Fitting a minibinder to the 19 kDa signal recognition particle protein

The site on the signal recognition particle 19 kDa protein of Methanococcus voltae posed a mixed chemical problem. Aromatic and aliphatic side chains lay among loops rich in lysine and glutamate, so a helical binder of 76 residues had to cover greasy surface while accommodating charges of both signs.

The target sequence: MTNKEFVIWPAYFDVQNSRSKGRKLNKEFCTRNVKLKEIVSAVKKLGYSYEQVNSKAYPKEPWENNGYVKVKIENSENSTIGKYELLLQIGKQLCA

The starting binder: SEAERLRREILRLLRRARRILRRKGFSLRFYRKVLRSFYNNVYDQSAEYIRHFAEFVRDWIEILEKMPGGSHEHHQ

Modelled complex:
């Protein structure tokens, strides 16, 4: 059994970002102004264990996101999920 | 300290990202957002938080290094 943790940043799903800006998915799986709470909601619906990690510093920009989500996945040796597939699942939830 | 080392590493990585962006003709707008976010939201966090941010910057650099140069990526 292989345990993996994936750190998920809101920037991954921001449709206003190009791929050179850290967007990892096609725009059809991205949305505008992605908030940390929306990522948490998506991860909950998918049934994954997670930890929300908020920034302790007060954000100086209204558009700045306040942290990341750590998703913990228990993969078997015969079945593994990679970071891209997880991002795609989350992106589909955000856009549903 | 680990946090101080990680902050220096992030700044080095961000300078590398800026250089790649300039060389390939990409906009610096996101680079500036990431740099601002580093100082505003990451700098004073735990070493674990700072380490995860460094991982984000490294992943971004890997993407930048693989992308072809030019304007194609900016017009979508």
């Amino acid at each position: 059994m292989t345990n993996k943790e994936f750190v998920i940043w809101p920037a991954y799903f921001d449709v206003q970002n190009s791929r050179s800006k850290g967007r990892k998915l096609n725009k059809e799986f991205c949305t505008r102004n992605v908030k940390l709470k929306e990522i948490v909601s998506a991860v909950k619906k998918l049934g994954y264990s997670y930890e929300q990690v908020n920034s302790k510093a007060y954000p100086k920009e209204p558009w700045e996101n306040n942290g990341y989500v750590k998703v913990k996945i228990e993969n078997s040796e015969n079945s593994t999920i990679g970071k891209y597939e997880l991002l795609l699942q989350i992106g589909k939830q955000l856009c549903a | 300290s680990e946090a101080e080392r990680l902050r220096r590493e992030i700044l080095r990585l961000l300078r590398r990202a800026r250089r790649i962006l300039r060389r390939k003709g990409f906009s610096l707008r996101f680079y500036r957002k990431v740099l601002r976010s580093f100082y505003n939201n990451v700098y004073d966090q735990s070493a674990e938080y700072i380490r995860h941010f460094a991982e984000f910057v490294r992943d971004w650099i890997e993407i930048l290094e693989k992308m072809p140069g030019g304007s194609h990526e900016h017009h979508q």

All structures and binding outcomes here came from computational prediction, and none was measured. Each variant was built on the best design so far and compared with it. Residues belong to the binder unless assigned to the target.

The first variant put tyrosine in place of Phe26, which grazed target Ser20, and arginine in place of Trp60, which lay against that serine and hydrogen-bonded to its backbone. In their presence, predicted binding appeared diminished. No reliable pose emerged; arginine may have been a poor substitute for the broad indole ring, though the two changes could not be separated.

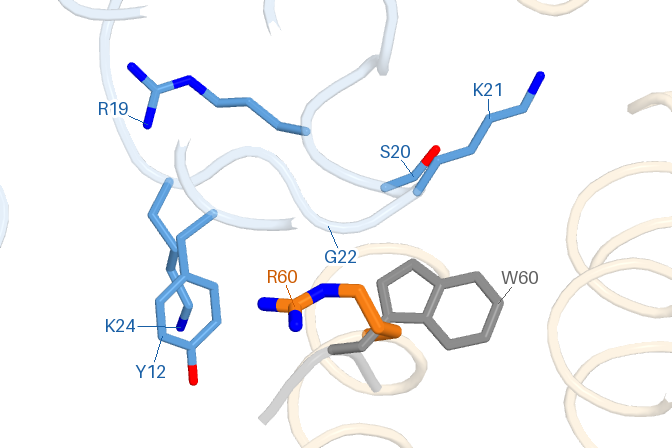
Arginine in place of Trp60 near target Arg19, Ser20 and Lys21, with the old side chain gray, the new one orange and target residues blue. Only one of the repeated predictions is pictured each time, with dashes for its possible hydrogen bonds; a bond that most other predictions lack is treated as absent in the text.

Next came tryptophan in place of Phe30, which rested on target Lys21, and methionine in place of Asn41, which hydrogen-bonded to target Ser55 and Glu64. Bearing these substitutions, the binder was predicted to bind more strongly, and both were kept. Trp30 added target Asn17 to its contacts. Met41 retained the backbone hydrogen bond to Ser55 and spread over the target's Ala57, Tyr58, Pro59, Glu64 and Asn66. Both larger side chains probably buried more surface, the flexible methionine suiting a partly nonpolar loop.

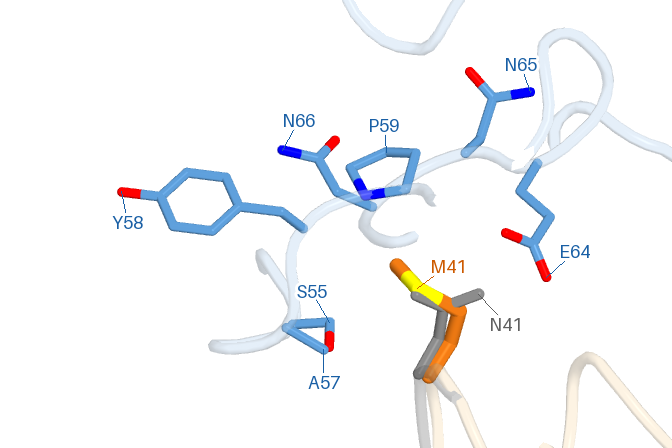
Methionine in place of Asn41, with target Ser55, Ala57, Tyr58, Pro59, Glu64 and Asn66.

Tyrosine was then tried in place of Phe53, which packed against target Trp9. Set against the best design so far, this variant bound tighter in the prediction and was carried forward. The ring still met Trp9, while Ser37 gained a hydrogen bond to target Glu64 and Met41 lost target Asn66. The added hydroxyl had no evident partner, leaving the gain without a clear local explanation.

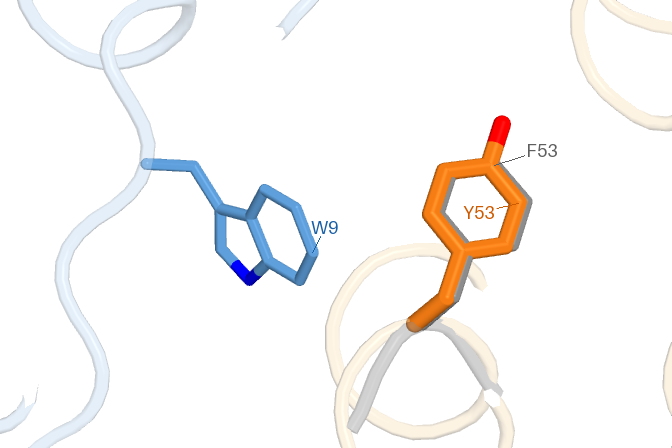
Tyrosine in place of Phe53, beside target Trp9.

Glutamate in place of Lys33, which lay on target Trp63, was paired with histidine in place of Glu73, by now without a steady contact. As a result, predicted affinity was lost. Glu33 still touched Trp63, but the binder shifted, and Trp30 left the target's Lys21 and Trp63 for Asp14 and Val15. An aromatic face generally favors a cation over a carboxylate, which may have contributed.

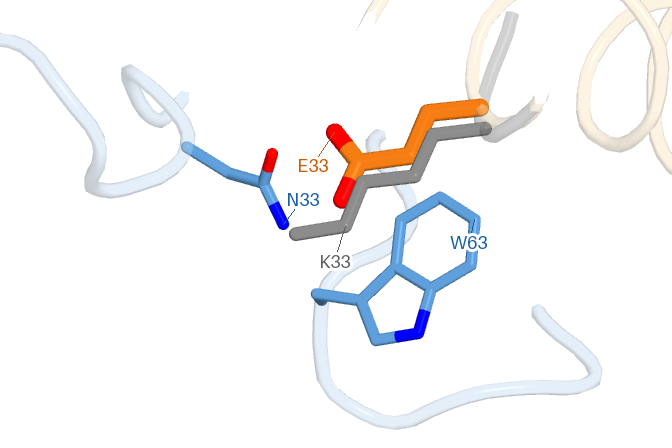
Glutamate in place of Lys33 near target Asn33 and Trp63, with the old binder overlaid on the new pose.

Another variant had isoleucine in place of Asn40, glutamate for Gln45, tyrosine for Glu48 and arginine for Tyr49. On the target, Asn40 had brushed Ala57 and Lys60, Gln45 had hydrogen-bonded to Ser55 and the Lys56 backbone, Glu48 had paired with Lys70, and Tyr49 had covered Trp9, Val53, Ser55, Gly67 and Tyr68. With these aboard, affinity was expected to fall steeply. The binder found no convincing placement, plausibly because a charge had replaced a ring on largely nonpolar surface.

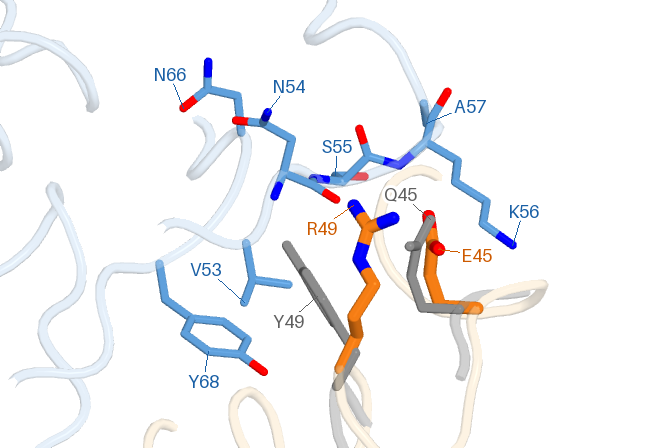
Arginine in place of Tyr49 and glutamate in place of Gln45, overlaid on the earlier pose near target Val53, Ser55, Lys56 and Tyr68.

Phenylalanine in place of Gln45 came with tryptophan for Tyr53, alanine for Ile63 and arginine for Glu73. Gln45 and Tyr53 had the partners already described, Ile63 touched target Gly22 and Lys24, and Glu73 was free. Relative to the best design so far, the set greatly weakened the modelled association. With no dependable pose, I could only suspect the loss of the glutamine's hydrogen bonds, or crowding at target Trp9.

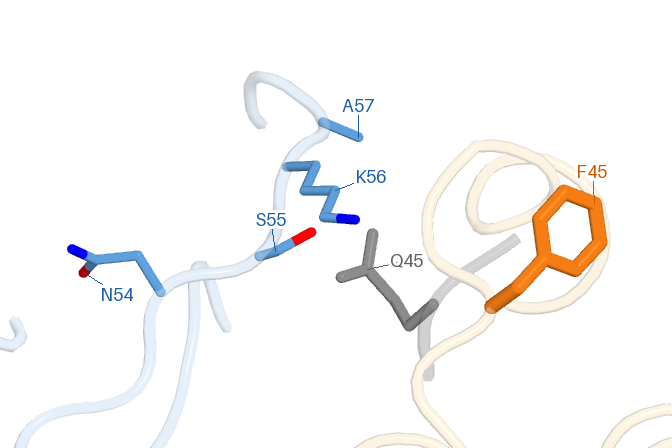
Phenylalanine in place of Gln45, overlaid on the earlier pose beside target Asn54, Ser55, Lys56 and Ala57.

The following variant placed aspartate at Lys33, asparagine at Gln45, methionine at Tyr53 and asparagine at Phe56. The first three had met the target's Trp63, Ser55 and Lys56, and Trp9 respectively, while Phe56 lay across its Trp9, Ala11 and Tyr12. In their presence, computed binding appeared sharply diminished, and no settled complex formed. Removing two rings from around target Trp9 probably stripped away much hydrophobic packing.

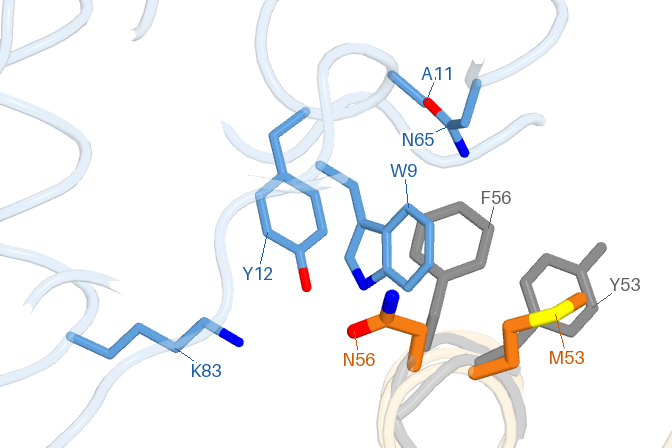
Asparagine in place of Phe56 and methionine in place of Tyr53, overlaid on the earlier pose near target Trp9, Ala11 and Tyr12.

Phenylalanine in place of Tyr49, on the patch around target Val53, was combined with tyrosine in place of Met67, which touched target Arg19 and Ser20. Bearing these, the binder was predicted to bind with about unchanged strength, and neither was kept. The pose shifted and Tyr67 found no steady partner, but Phe49 held all the tyrosine's contacts except target Gly67. The ring therefore seemed to matter more than its hydroxyl.

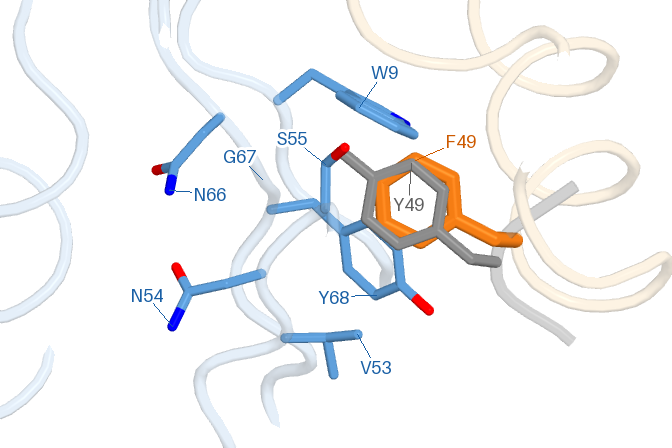
Phenylalanine in place of Tyr49, among target Trp9, Val53, Ser55 and Tyr68.

Then came leucine in place of Phe26, arginine for Lys33, lysine for Arg36 and aspartate for Asn40. Phe26 and Arg36 had no steady contacts, Lys33 lay on target Trp63, and Asn40 skimmed target Ala57 and Lys60. This variant, versus the best design so far, was predicted to bind tighter, and all four were retained. Leu26 stayed free and Arg33 kept Trp63. Lys36 reached the same tryptophan and formed a salt bridge with target Glu61, while Asp40 met target Lys60, albeit close to the like charge of target Glu64. Better charge pairing along this loop may have helped. Trp30 also moved onto target Asp14 and Val15, but similar shifts had accompanied worse and unchanged outcomes.

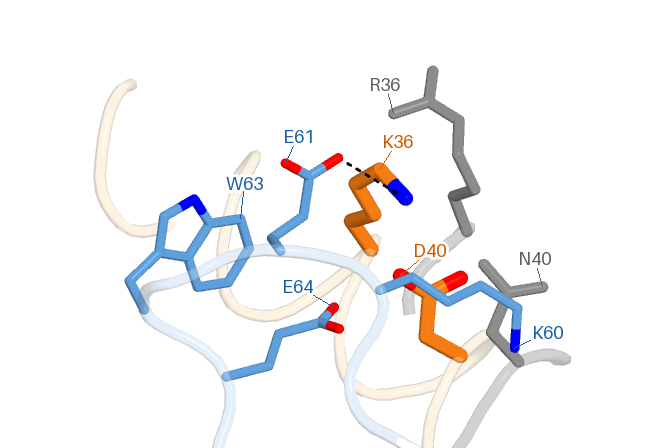
Aspartate in place of Asn40 and lysine in place of Arg36, facing target Lys60, Glu61, Trp63 and Glu64.

Tryptophan in place of Glu48, now only grazing target Lys70, was tried with glutamate for Ile63, now on target Gln16, and tyrosines for the uninvolved Pro68 and Gln76. As a result, much predicted affinity was lost, along with any trustworthy pose. The modest original contacts did not explain so large a drop.

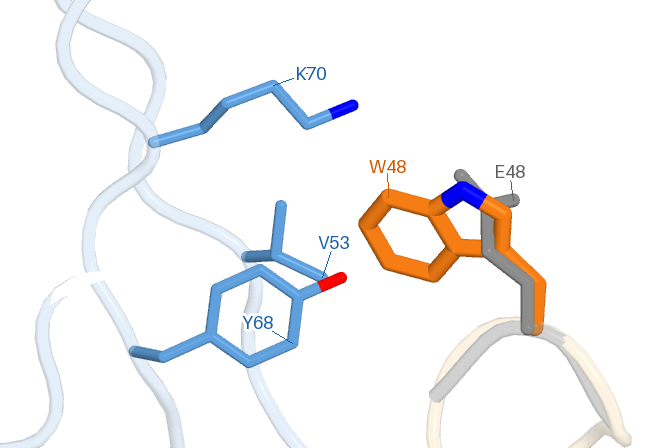
Tryptophan in place of Glu48, overlaid on the earlier pose near target Val53, Tyr68 and Lys70.

Histidine in place of Met41 accompanied arginine for Gln45, lysine for Tyr49 and methionine for Tyr53. Together the old residues had covered the target's loop from Ser55 to Pro59 and the surface around its Trp9. Carrying these changes, the binder was expected to lose most of its hold. It could not be placed with confidence, probably because packing and hydrogen bonds were disturbed together, with new positive charge near target Lys56.

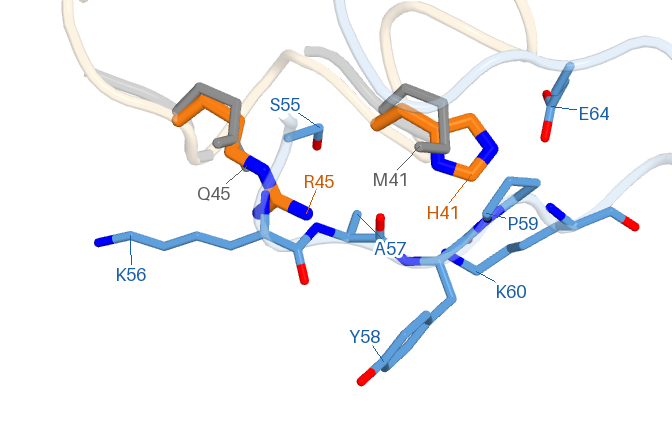
Histidine in place of Met41 and arginine in place of Gln45, overlaid on the earlier pose along target Ser55 to Lys60 and Glu64.

Methionine in place of Arg33 was joined by aspartate for Ser37, arginine for Glu48 and isoleucine for Gln76. Arg33 had lain on target Trp63, Ser37 had brushed target Trp63 and Glu64, Glu48 was near target Lys70, and Gln76 was free. Relative to the best design so far, these markedly weakened the predicted association. No firm pose resulted, but repulsion was plausible, with Asp37 near the target's glutamate and Arg48 near its lysine.

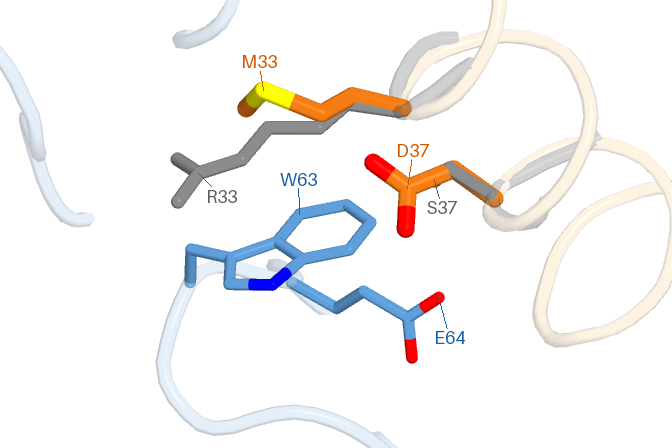
Aspartate in place of Ser37 and methionine in place of Arg33, overlaid on the earlier pose beside target Trp63 and Glu64.

Aspartate in place of Glu55 came with histidine for Phe56, serine for Asp59 and phenylalanine for the free Gln76. Both acids had formed salt bridges with target Lys83, Asp59 also hydrogen-bonded to target Tyr12, and Phe56 covered target Trp9, Ala11, Tyr12 and Val15. In their presence, modelled binding appeared greatly diminished, with no credible docking. Shortening one acid, removing the other and making the ring polar probably undermined this whole patch.

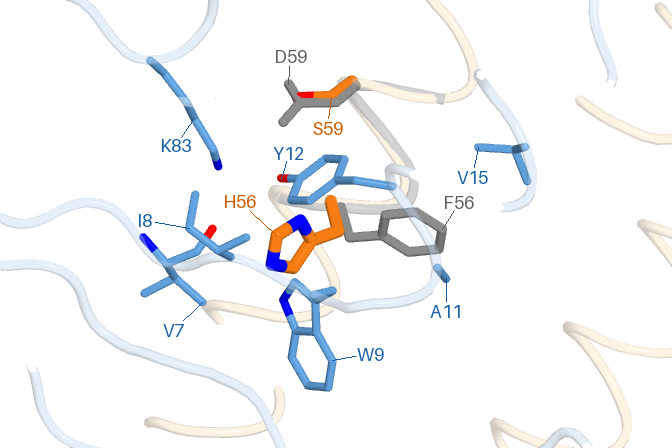
Histidine in place of Phe56 and serine in place of Asp59, overlaid on the earlier pose near target Trp9, Tyr12, Val15 and Lys83.

Another set put histidine in place of Ser37, at the edge of target Trp63 and Glu64, arginine for Met41 on the target's Pro59 loop, histidine for Tyr49 by target Val53, and aspartate for Glu55 at target Lys83. Bearing these, the binder was predicted to bind far less strongly. Its position was left uncertain; polar replacements at 41 and 49 again seemed likely contributors.

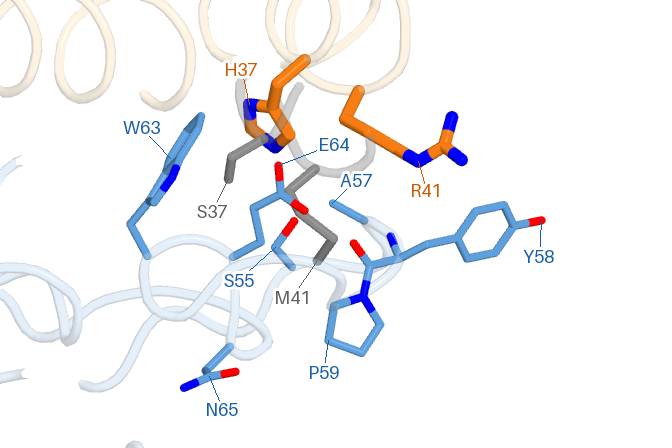
Arginine in place of Met41 and histidine in place of Ser37, near target Ala57, Tyr58, Pro59, Trp63 and Glu64.

Valine was tried alone in place of Ala47, which had no steady target contact. Against the best design so far, this variant was computed to bind far more weakly. Val47 made no steady contact either, yet the binder shifted: Lys36 lost its packing on target Glu61, and Trp30 returned to target Lys21 and Trp63. A branched side chain may have disturbed the third helix or its packing within the binder, though the contacts could not establish that.

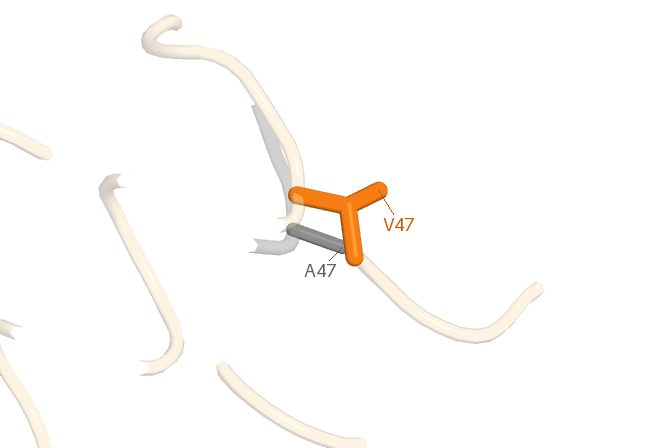
Valine in place of Ala47, with no target residue close enough to be drawn.

Aspartate in place of Lys36 was combined with serine for Asp40, arginine for Gln45 and asparagine for Phe56. On the target, these had engaged Glu61 and Trp63, Lys60 and Glu64, Ser55 and Lys56, and the Trp9 patch, respectively. As a result, predicted affinity was largely lost, and no well-defined complex remained. Turning a salt bridge into a likely repulsion and removing the Phe56 ring could each have been costly.

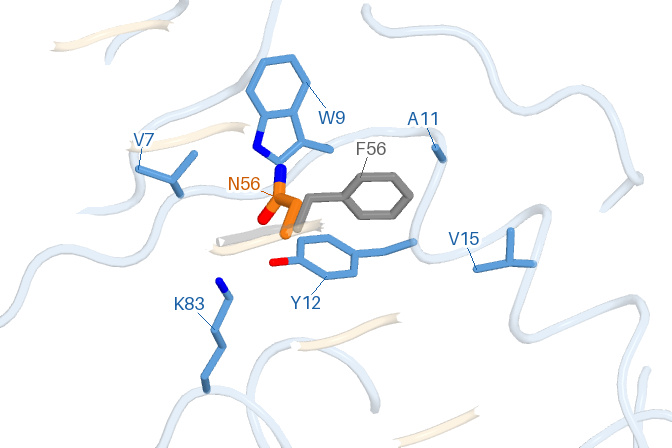
Asparagine in place of Phe56, overlaid on the earlier pose near target Trp9, Ala11, Tyr12 and Val15.

The best design overall carried Leu26, Trp30, Arg33, Lys36, Asp40, Met41 and Tyr53. It had a confidently modelled interface and was predicted to bind far better than the starting binder.

Its sequence: SEAERLRREILRLLRRARRILRRKGLSLRWYRRVLKSFYDMVYDQSAEYIRHYAEFVRDWIEILEKMPGGSHEHHQ

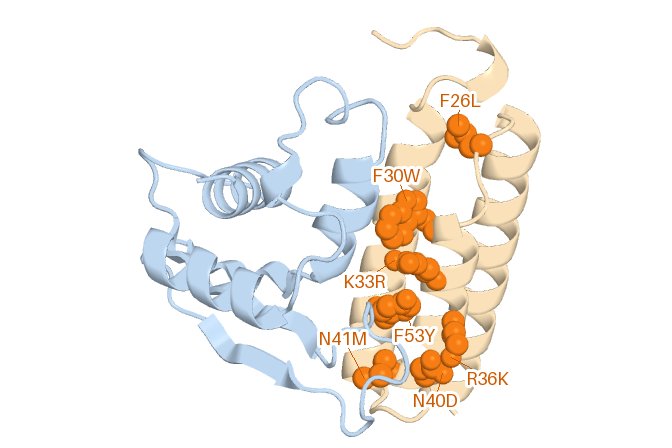
The final complex, with the target pale blue, the binder pale orange and side chains that differ from the start as orange spheres.

The predictions favored an aromatic core around target Trp9: tyrosine or phenylalanine at 49, tyrosine at 53 and phenylalanine at 56, with His52 alongside. Methionine at 41 covered the target's Pro59 loop, Gln45 supplied hydrogen bonds to its Ser55 and Lys56, and tryptophans at 30 and 60 met its Val15. Around this core, they favored cations at 33 and 36 toward target Trp63 and Glu61, and acids at 40, facing target Lys60, and at 55 and 59, facing target Lys83.

They disfavored small polar or charged replacements for the core rings, acids at 33, 36 or 37, and valine in place of Ala47. Most of these preferences were inferred from grouped substitutions; only tyrosine at 53 and valine at 47 were tested alone.